# Refining a minibinder against 4a-hydroxytetrahydrobiopterin dehydratase

The target was 4a-hydroxytetrahydrobiopterin dehydratase from Bacteroidia, or possibly one domain of it.

Target sequence: MNILIDQGWSEIDSKLIKNYVLTNFVEAINFINLIAESAENMDHHPDLKLYNYKNVRITLTTHSSGRITDKDIDLAKQVDQIYESMK

The starting 93-residue minibinder: GKSKELKKLIEKVKAFNKELEAFDFKSEKSKGEEALIEEAKKLDKKAAKLKKEIKALIKKYGKDDAELAEIVDNGPFGDELVKALEEALKKNQ

Folding the sequences together gives this model.
């Protein structure tokens, strides 16, 4: 948890939230596609919002438990790894 | 005049923002990965063309507005860009 906070994740109302800025619309779409692959592999899916041309907001929680779980933490780490690979 | 050109440009930015908001990732992806990426490329081309129009108009006013240029180059097209252009319009009146 503290590692995710240091990487720019916020914990709000039992949810992990982070906003990302991509280079352009194509790269934002590429980012979302890669996240979708990780979500399918984990059978755990985030909320995704594409906004302001090239911004992506990721929101993670475990709906069945109403809280943040290890699945949310693991996927958040994978999303950060994906973003770093796209630099 | 210059105010008319800026007002027209603001309307183009607003229209493009609506086009961006209408983009539906799931719907476009259901048409195939090539179609999804091709539609995204079309939007990026429109964005680049619109950024050039905005920069040309900034130069035409004879103002070196570095803050507005930075917003155009690196900022989002959303409400922040519209707000910056509307502030520029107020300064020219």
């Amino acid at each position: 948890m503290n590692i995710l906070i240091d990487q720019g994740w916020s914990e709000i109302d039992s949810k992990l939230i982070k906003n990302y800025v991509l280079t352009n619309f194509v790269e934002a779409i590429n980012f979302i596609n890669l996240i979708a692959e990780s979500a399918e592999n984990m059978d755990h899916h985030p909320d995704l919002k594409l906004y302001n041309y090239k911004n992506v907001r990721i929101t993670l929680t475990t709906h069945s438990s109403g809280r943040i779980t290890d699945k949310d933490i693991d996927l958040a780490k994978q999303v950060d790894q994906i973003y770093e690979s796209m630099k | 005049g210059k105010s008319k050109e800026l007002k027209k440009l603001i309307e183009k930015v607003k229209a493009f923002n609506k086009e961006l908001e209408a983009f539906d990732f799931k719907s476009e992806k259901s048409k195939g990965e090539e179609a999804l990426i091709e539609e995204a490329k079309k939007l990026d081309k429109k964005a680049a063309k619109l950024k050039k129009e905005i920069k040309a108009l900034i130069k035409k006013y004879g103002k070196d507005d570095a803050e507005l240029a930075e917003i155009v180059d690196n900022g989002p097209f959303g409400d922040e860009l519209v707000k910056a252009l509307e502030e520029a319009l107020k300064k020219n009146q």

The target's site combined a helical face, bearing hydrophobic Phe25, Val26, Ile29 and Ile32 beside polar Asn33, with the loop residues Asn24, Asn52, Tyr53 and Lys54. Every structure and change in binding described here was computed, not measured. Each candidate was made from, and compared with, the best design so far, called the reference.

## 1. Positions 40 and 76

Relative to the reference, isoleucine in place of Ala40 and phenylalanine in place of Pro76 greatly weakened the predicted association. Ala40, in binder helix 3, had nestled against target Phe25 and Val26, while the loop proline met target Asn52. Larger side chains may have crowded either spot, but the complex could not be modelled reliably.

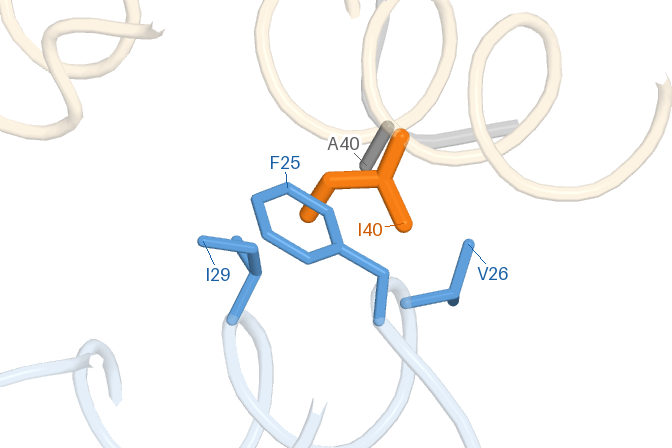
Isoleucine (orange) in place of Ala40 (gray), overlaid on the reference pose, with target Phe25, Val26 and Ile29 (blue). In every panel, a dashed line is a polar contact in that particular model; the text follows the consensus of the predictions, so the two can differ.

## 2. Positions 44 and 76

Threonine in place of Asp44 and asparagine in place of Pro76 left a much weaker predicted binder. From helix 3, Asp44 had hydrogen-bonded to target Tyr53 and the backbone of target Phe25 and Val26. A carboxylate suits exposed backbone amides at the start of a helix, and threonine probably could not substitute, although the proline's loss may also have mattered.

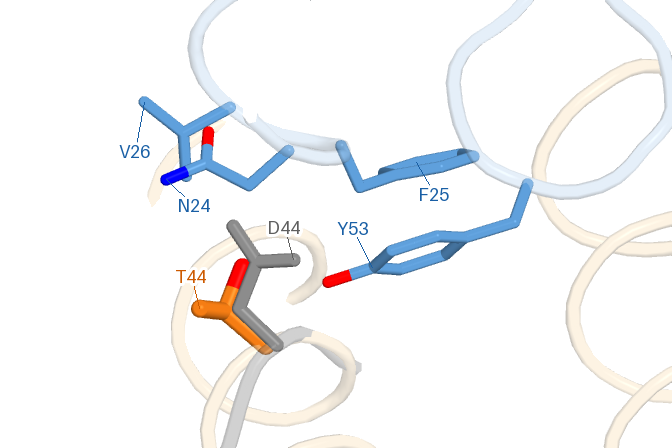
Threonine in place of Asp44, overlaid on the reference pose, with target Asn24, Phe25, Val26 and Tyr53.

## 3. Position 40

Leucine in place of Ala40 yielded a binder expected to grip far less firmly than the reference. No dependable pose emerged, but this lone mutation suggested that the space against target Phe25 and Val26 accommodated little more than a methyl group.

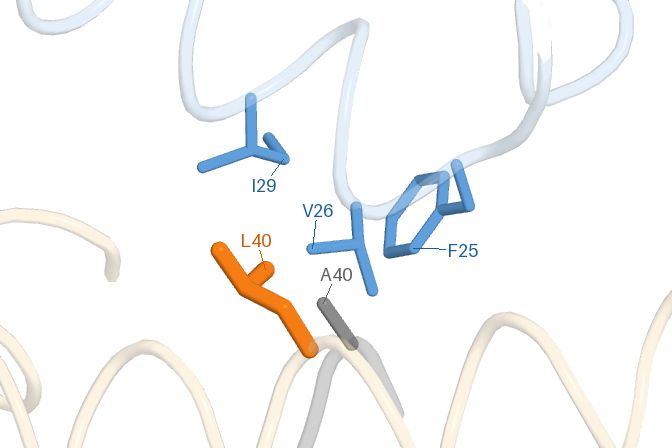
Leucine in place of Ala40, with target Phe25, Val26 and Ile29.

## 4. Positions 23 and 41

Methionine in place of both Phe23 and Lys41 sharply weakened the computed association. The binder's loop residue Phe23 had covered target Phe25 and Ile29, and its Lys41, in helix 3, had rested on target Val26. Trading a flat ring for a flexible chain may have cost packing, though neither mutation was tested alone.

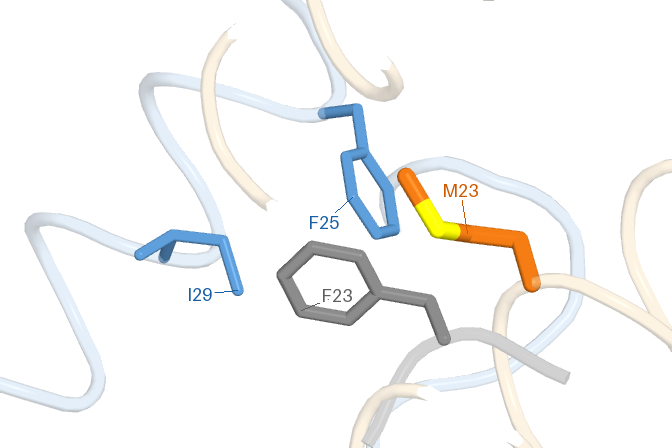
Methionine in place of Phe23, with target Phe25 and Ile29.

## 5. Positions 29 and 76

Histidine in place of Lys29 and asparagine in place of Pro76 left a weaker predicted binder, with an uncertain pose. Lys29, in helix 2, had hydrogen-bonded to target Asn33. Histidine might have fallen short of that partner, or removing proline might have loosened the binder loop beside target Asn52.

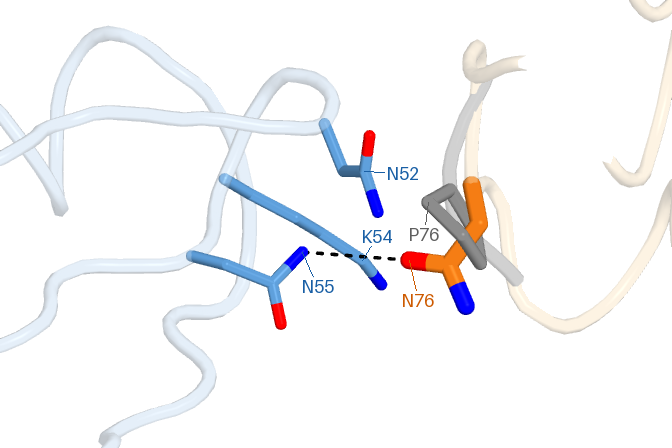
Asparagine in place of Pro76, with target Asn52, Lys54 and Asn55.

## 6. Positions 37 and 75

Leucine in place of Ile37 and phenylalanine in place of Gly75 yielded a much looser modelled grip. Ile37, in helix 3, had only grazed target Ile29 and Asn30, as the loop glycine had target Lys54. Such faint contacts did not explain the loss; perhaps the loop needed glycine's backbone freedom.

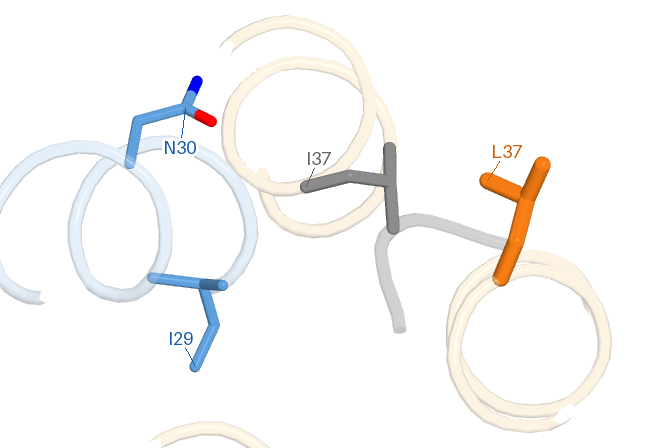
Leucine in place of Ile37, overlaid on the reference pose, with target Ile29 and Asn30.

## 7. Positions 29 and 51

Threonine in place of Lys29 and serine in place of Lys51 greatly weakened the predicted association. The first lysine had bonded to target Asn33, and the second, in helix 3, had brushed target Tyr53. Both replacements were shorter, uncharged and less helix-friendly, any of which could have contributed.

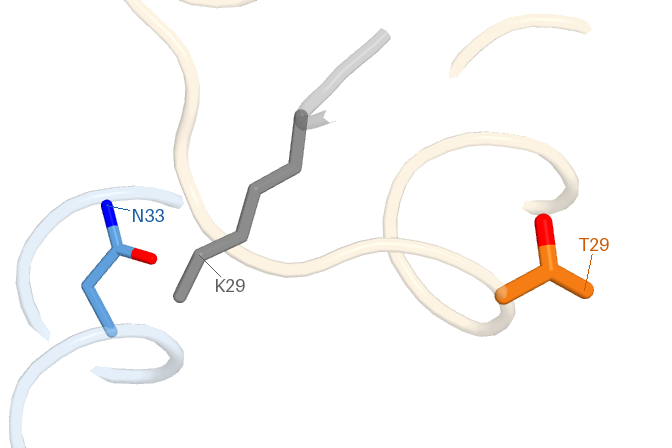
Threonine in place of Lys29, overlaid on the reference pose, with target Asn33.

## 8. Positions 44 and 77

Asparagine in place of Asp44 and glycine in place of Phe77 left a far weaker binder in the calculations. The pair removed both the charge facing the target's backbone and the loop's aromatic ring that had leaned on target Tyr53. Either loss might explain why no credible pose was found.

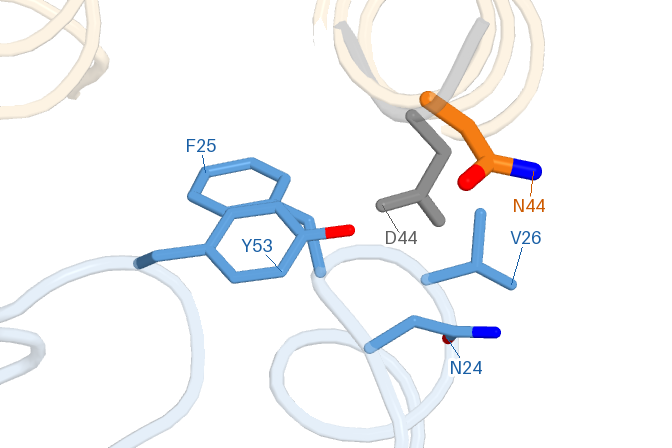
Asparagine in place of Asp44, overlaid on the reference pose, with target Asn24, Phe25, Val26 and Tyr53.

## 9. Positions 30 and 39

Alanine in place of both Ser30 and Glu39 yielded a binder predicted to grip more firmly. Neither position, in helices 2 and 3 respectively, touched the target consistently before or after, so contacts offered no explanation. Alanine may have steadied the helices. This candidate became the reference.

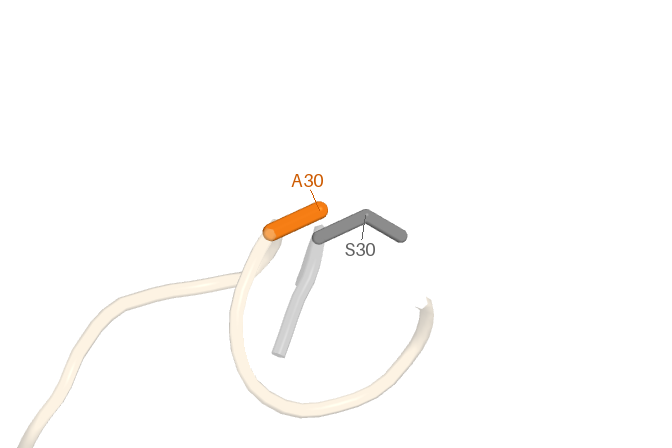
Alanine in place of Ser30, with no target residue near enough to draw.

## 10. Positions 25 and 76

Tyrosine in place of the binder's Phe25 and threonine in place of Pro76 strengthened the predicted association. The phenylalanine, in helix 2, had lain against target Ile29, Ile32 and Asn33. Tyrosine stayed on Ile32 and hydrogen-bonded to Asn33, plausibly suiting this partly polar surface, while threonine gave up proline's contact with target Asn52. Their separate effects were unknown, and both entered the reference.

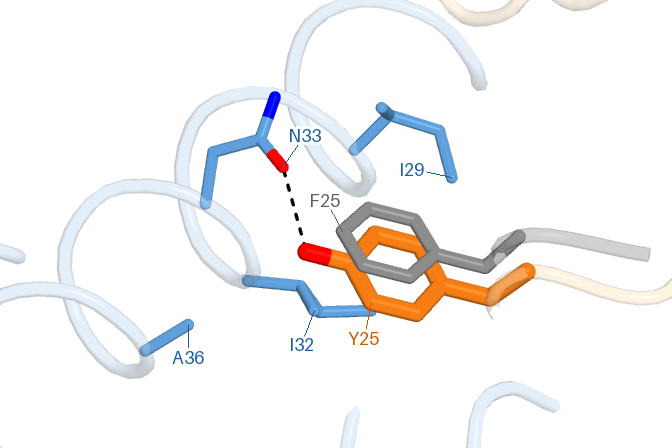
Tyrosine in place of binder Phe25, with target Ile29, Ile32, Asn33 and Ala36.

## 11. Position 40

Leucine in place of Ala40, on the updated reference, left a much weaker predicted binder. Alanine by now touched target Ile29 as well as Phe25 and Val26. Leucine again gave no reliable pose, reinforcing the inference of a tight space.

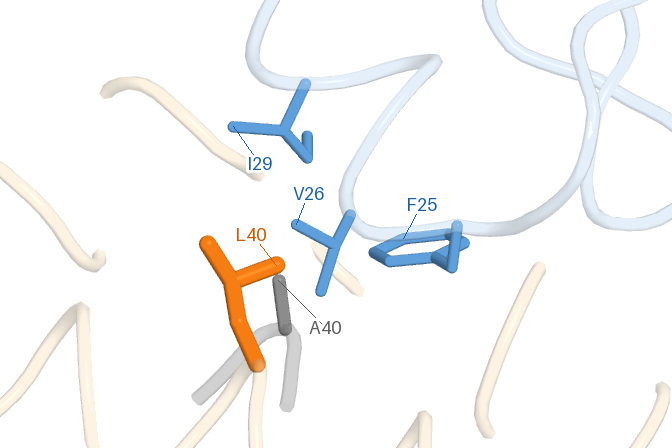
Leucine in place of Ala40, overlaid on the reference pose, with target Phe25, Val26 and Ile29.

## 12. Positions 23 and 77

Arginine in place of Phe23 and tyrosine in place of Phe77 yielded a binder expected to hold far less firmly. Arginine put a charge where a ring had covered hydrophobic target Phe25 and Ile29, a likely mismatch. The added hydroxyl near target Tyr53 may have contributed too.

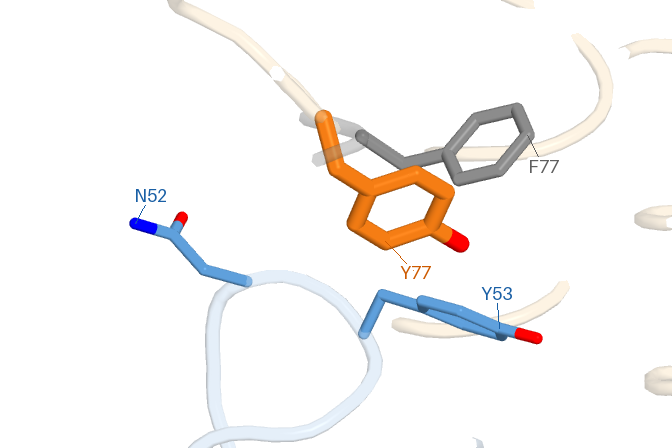
Tyrosine in place of Phe77, overlaid on the reference pose, with target Asn52 and Tyr53.

## 13. Positions 29 and 77

Phenylalanine in place of Lys29 and tyrosine in place of Phe77 weakened the computed association. Lys29 by now only skimmed target Asn33, as did its replacement, and the new tyrosine still met target Tyr53. Elsewhere, binder Phe16 gained contact with that same residue, but binder Glu33 lost its hydrogen bond to target Asn33, and binder Ala40 parted from target Ile29. These indirect losses may have outweighed the gain.

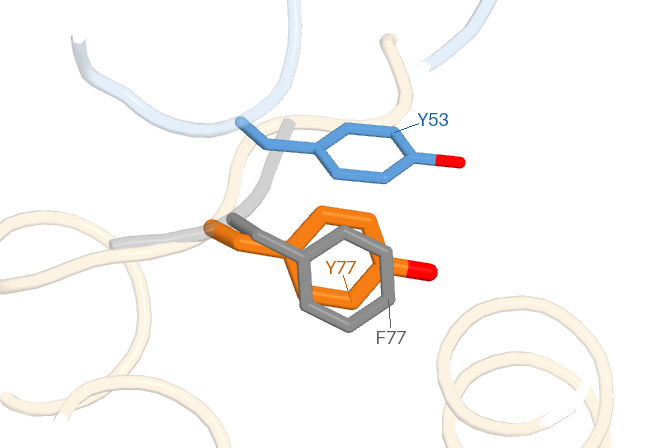
Tyrosine in place of Phe77, with target Tyr53.

## 14. Position 44

Asparagine in place of Asp44 left a far weaker predicted binder. It retained aspartate's contacts and added a hydrogen bond to target Asn24, while binder Phe16 reached target Tyr53. The contacts thus did not explain the drop, which suggested that the negative charge itself mattered at the start of the target's helix.

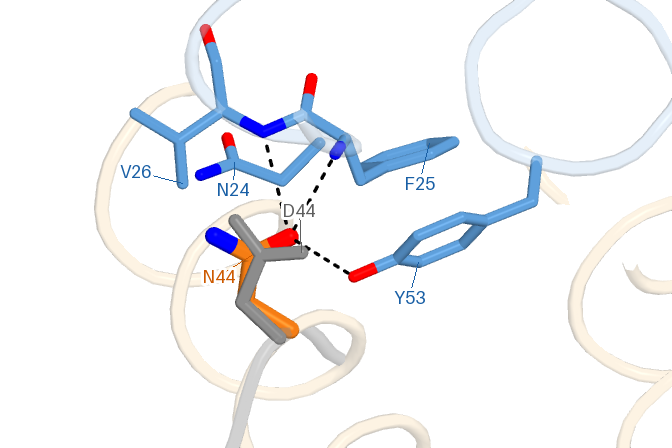
Asparagine in place of Asp44, with target Asn24, Phe25, Val26 and Tyr53.

## 15. Position 43

Isoleucine in place of Leu43 yielded a firmer modelled grip. Both side chains pressed on target Phe25 from helix 3, and binder Asp44 lost some packing it had acquired against target Val26. No new contact explained the gain, though isoleucine's branching may have fitted the ring better. This candidate became the reference.

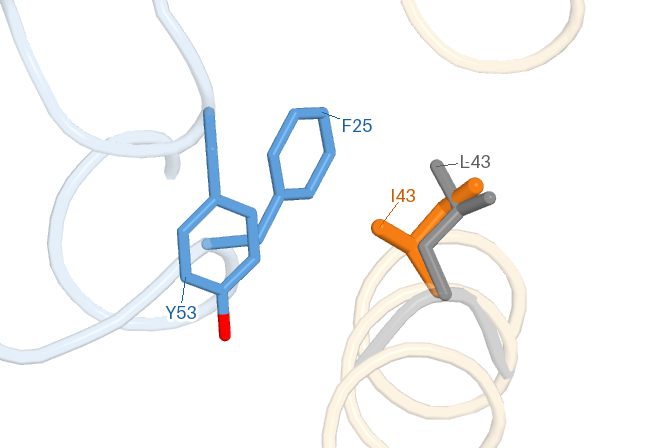
Isoleucine in place of Leu43, with target Phe25 and Tyr53.

## 16. Positions 41 and 44

Leucine in place of Lys41 and isoleucine in place of Asp44 greatly weakened the predicted association, leaving no trustworthy pose. Isoleucine's side chain could not supply aspartate's hydrogen bonds to the target's backbone and Tyr53, a probable cost. Leucine's effect beside target Val26 could not be separated out.

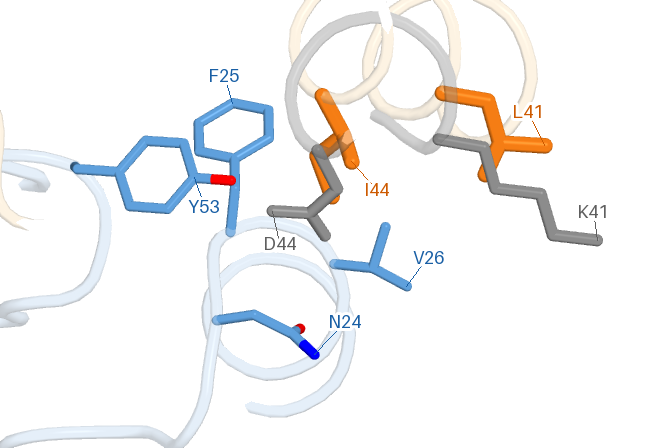
Isoleucine in place of Asp44 and leucine in place of Lys41, with target Asn24, Phe25, Val26 and Tyr53.

## The resulting design

The best design was candidate 15, carrying Tyr25, Ala30, Ala39, Ile43 and Thr76. Its interface was confidently modelled, and it was predicted to bind far better than the starting design.

Its sequence: GKSKELKKLIEKVKAFNKELEAFDYKSEKAKGEEALIEAAKKIDKKAAKLKKEIKALIKKYGKDDAELAEIVDNGTFGDELVKALEEALKKNQ

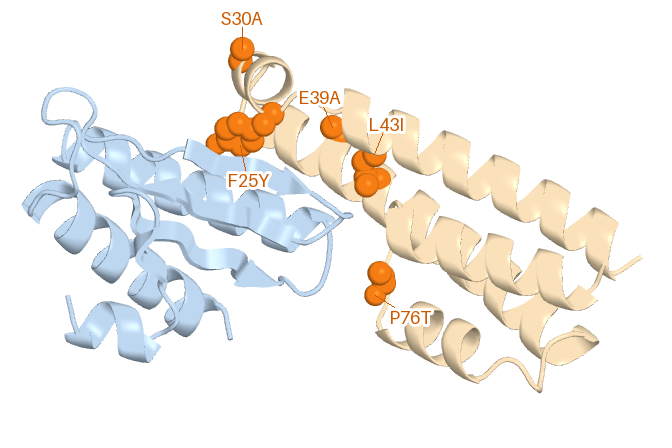
The final complex, with the target pale blue, the binder pale orange and the mutated side chains as orange spheres.

## What this target wants from a binder

The predictions favored hydrophobic cover for target Phe25, Val26 and Ile29, supplied by binder Leu20, Phe23, Leu36, Ile43, a small Ala40 and probably the aliphatic stem of Lys41. Binder Leu20, Ala47 and Phe77 flanked target Tyr53.

Among polar contacts, they favored a negatively charged Asp44 facing the start of the target's helix. In the best model, binder Tyr25 and Glu33 also hydrogen-bonded to target Asn33, and the backbone of binder Asn74 to target Lys54. Away from the interface, alanines at binder positions 30 and 39 were favored as a pair.

The clearest things to avoid were leucine's bulk at position 40 and a neutral residue at 44, even asparagine. Replacing binder Phe23, Lys29, Lys41 or Phe77 was also disfavored by the predictions, though that evidence came only from paired mutations.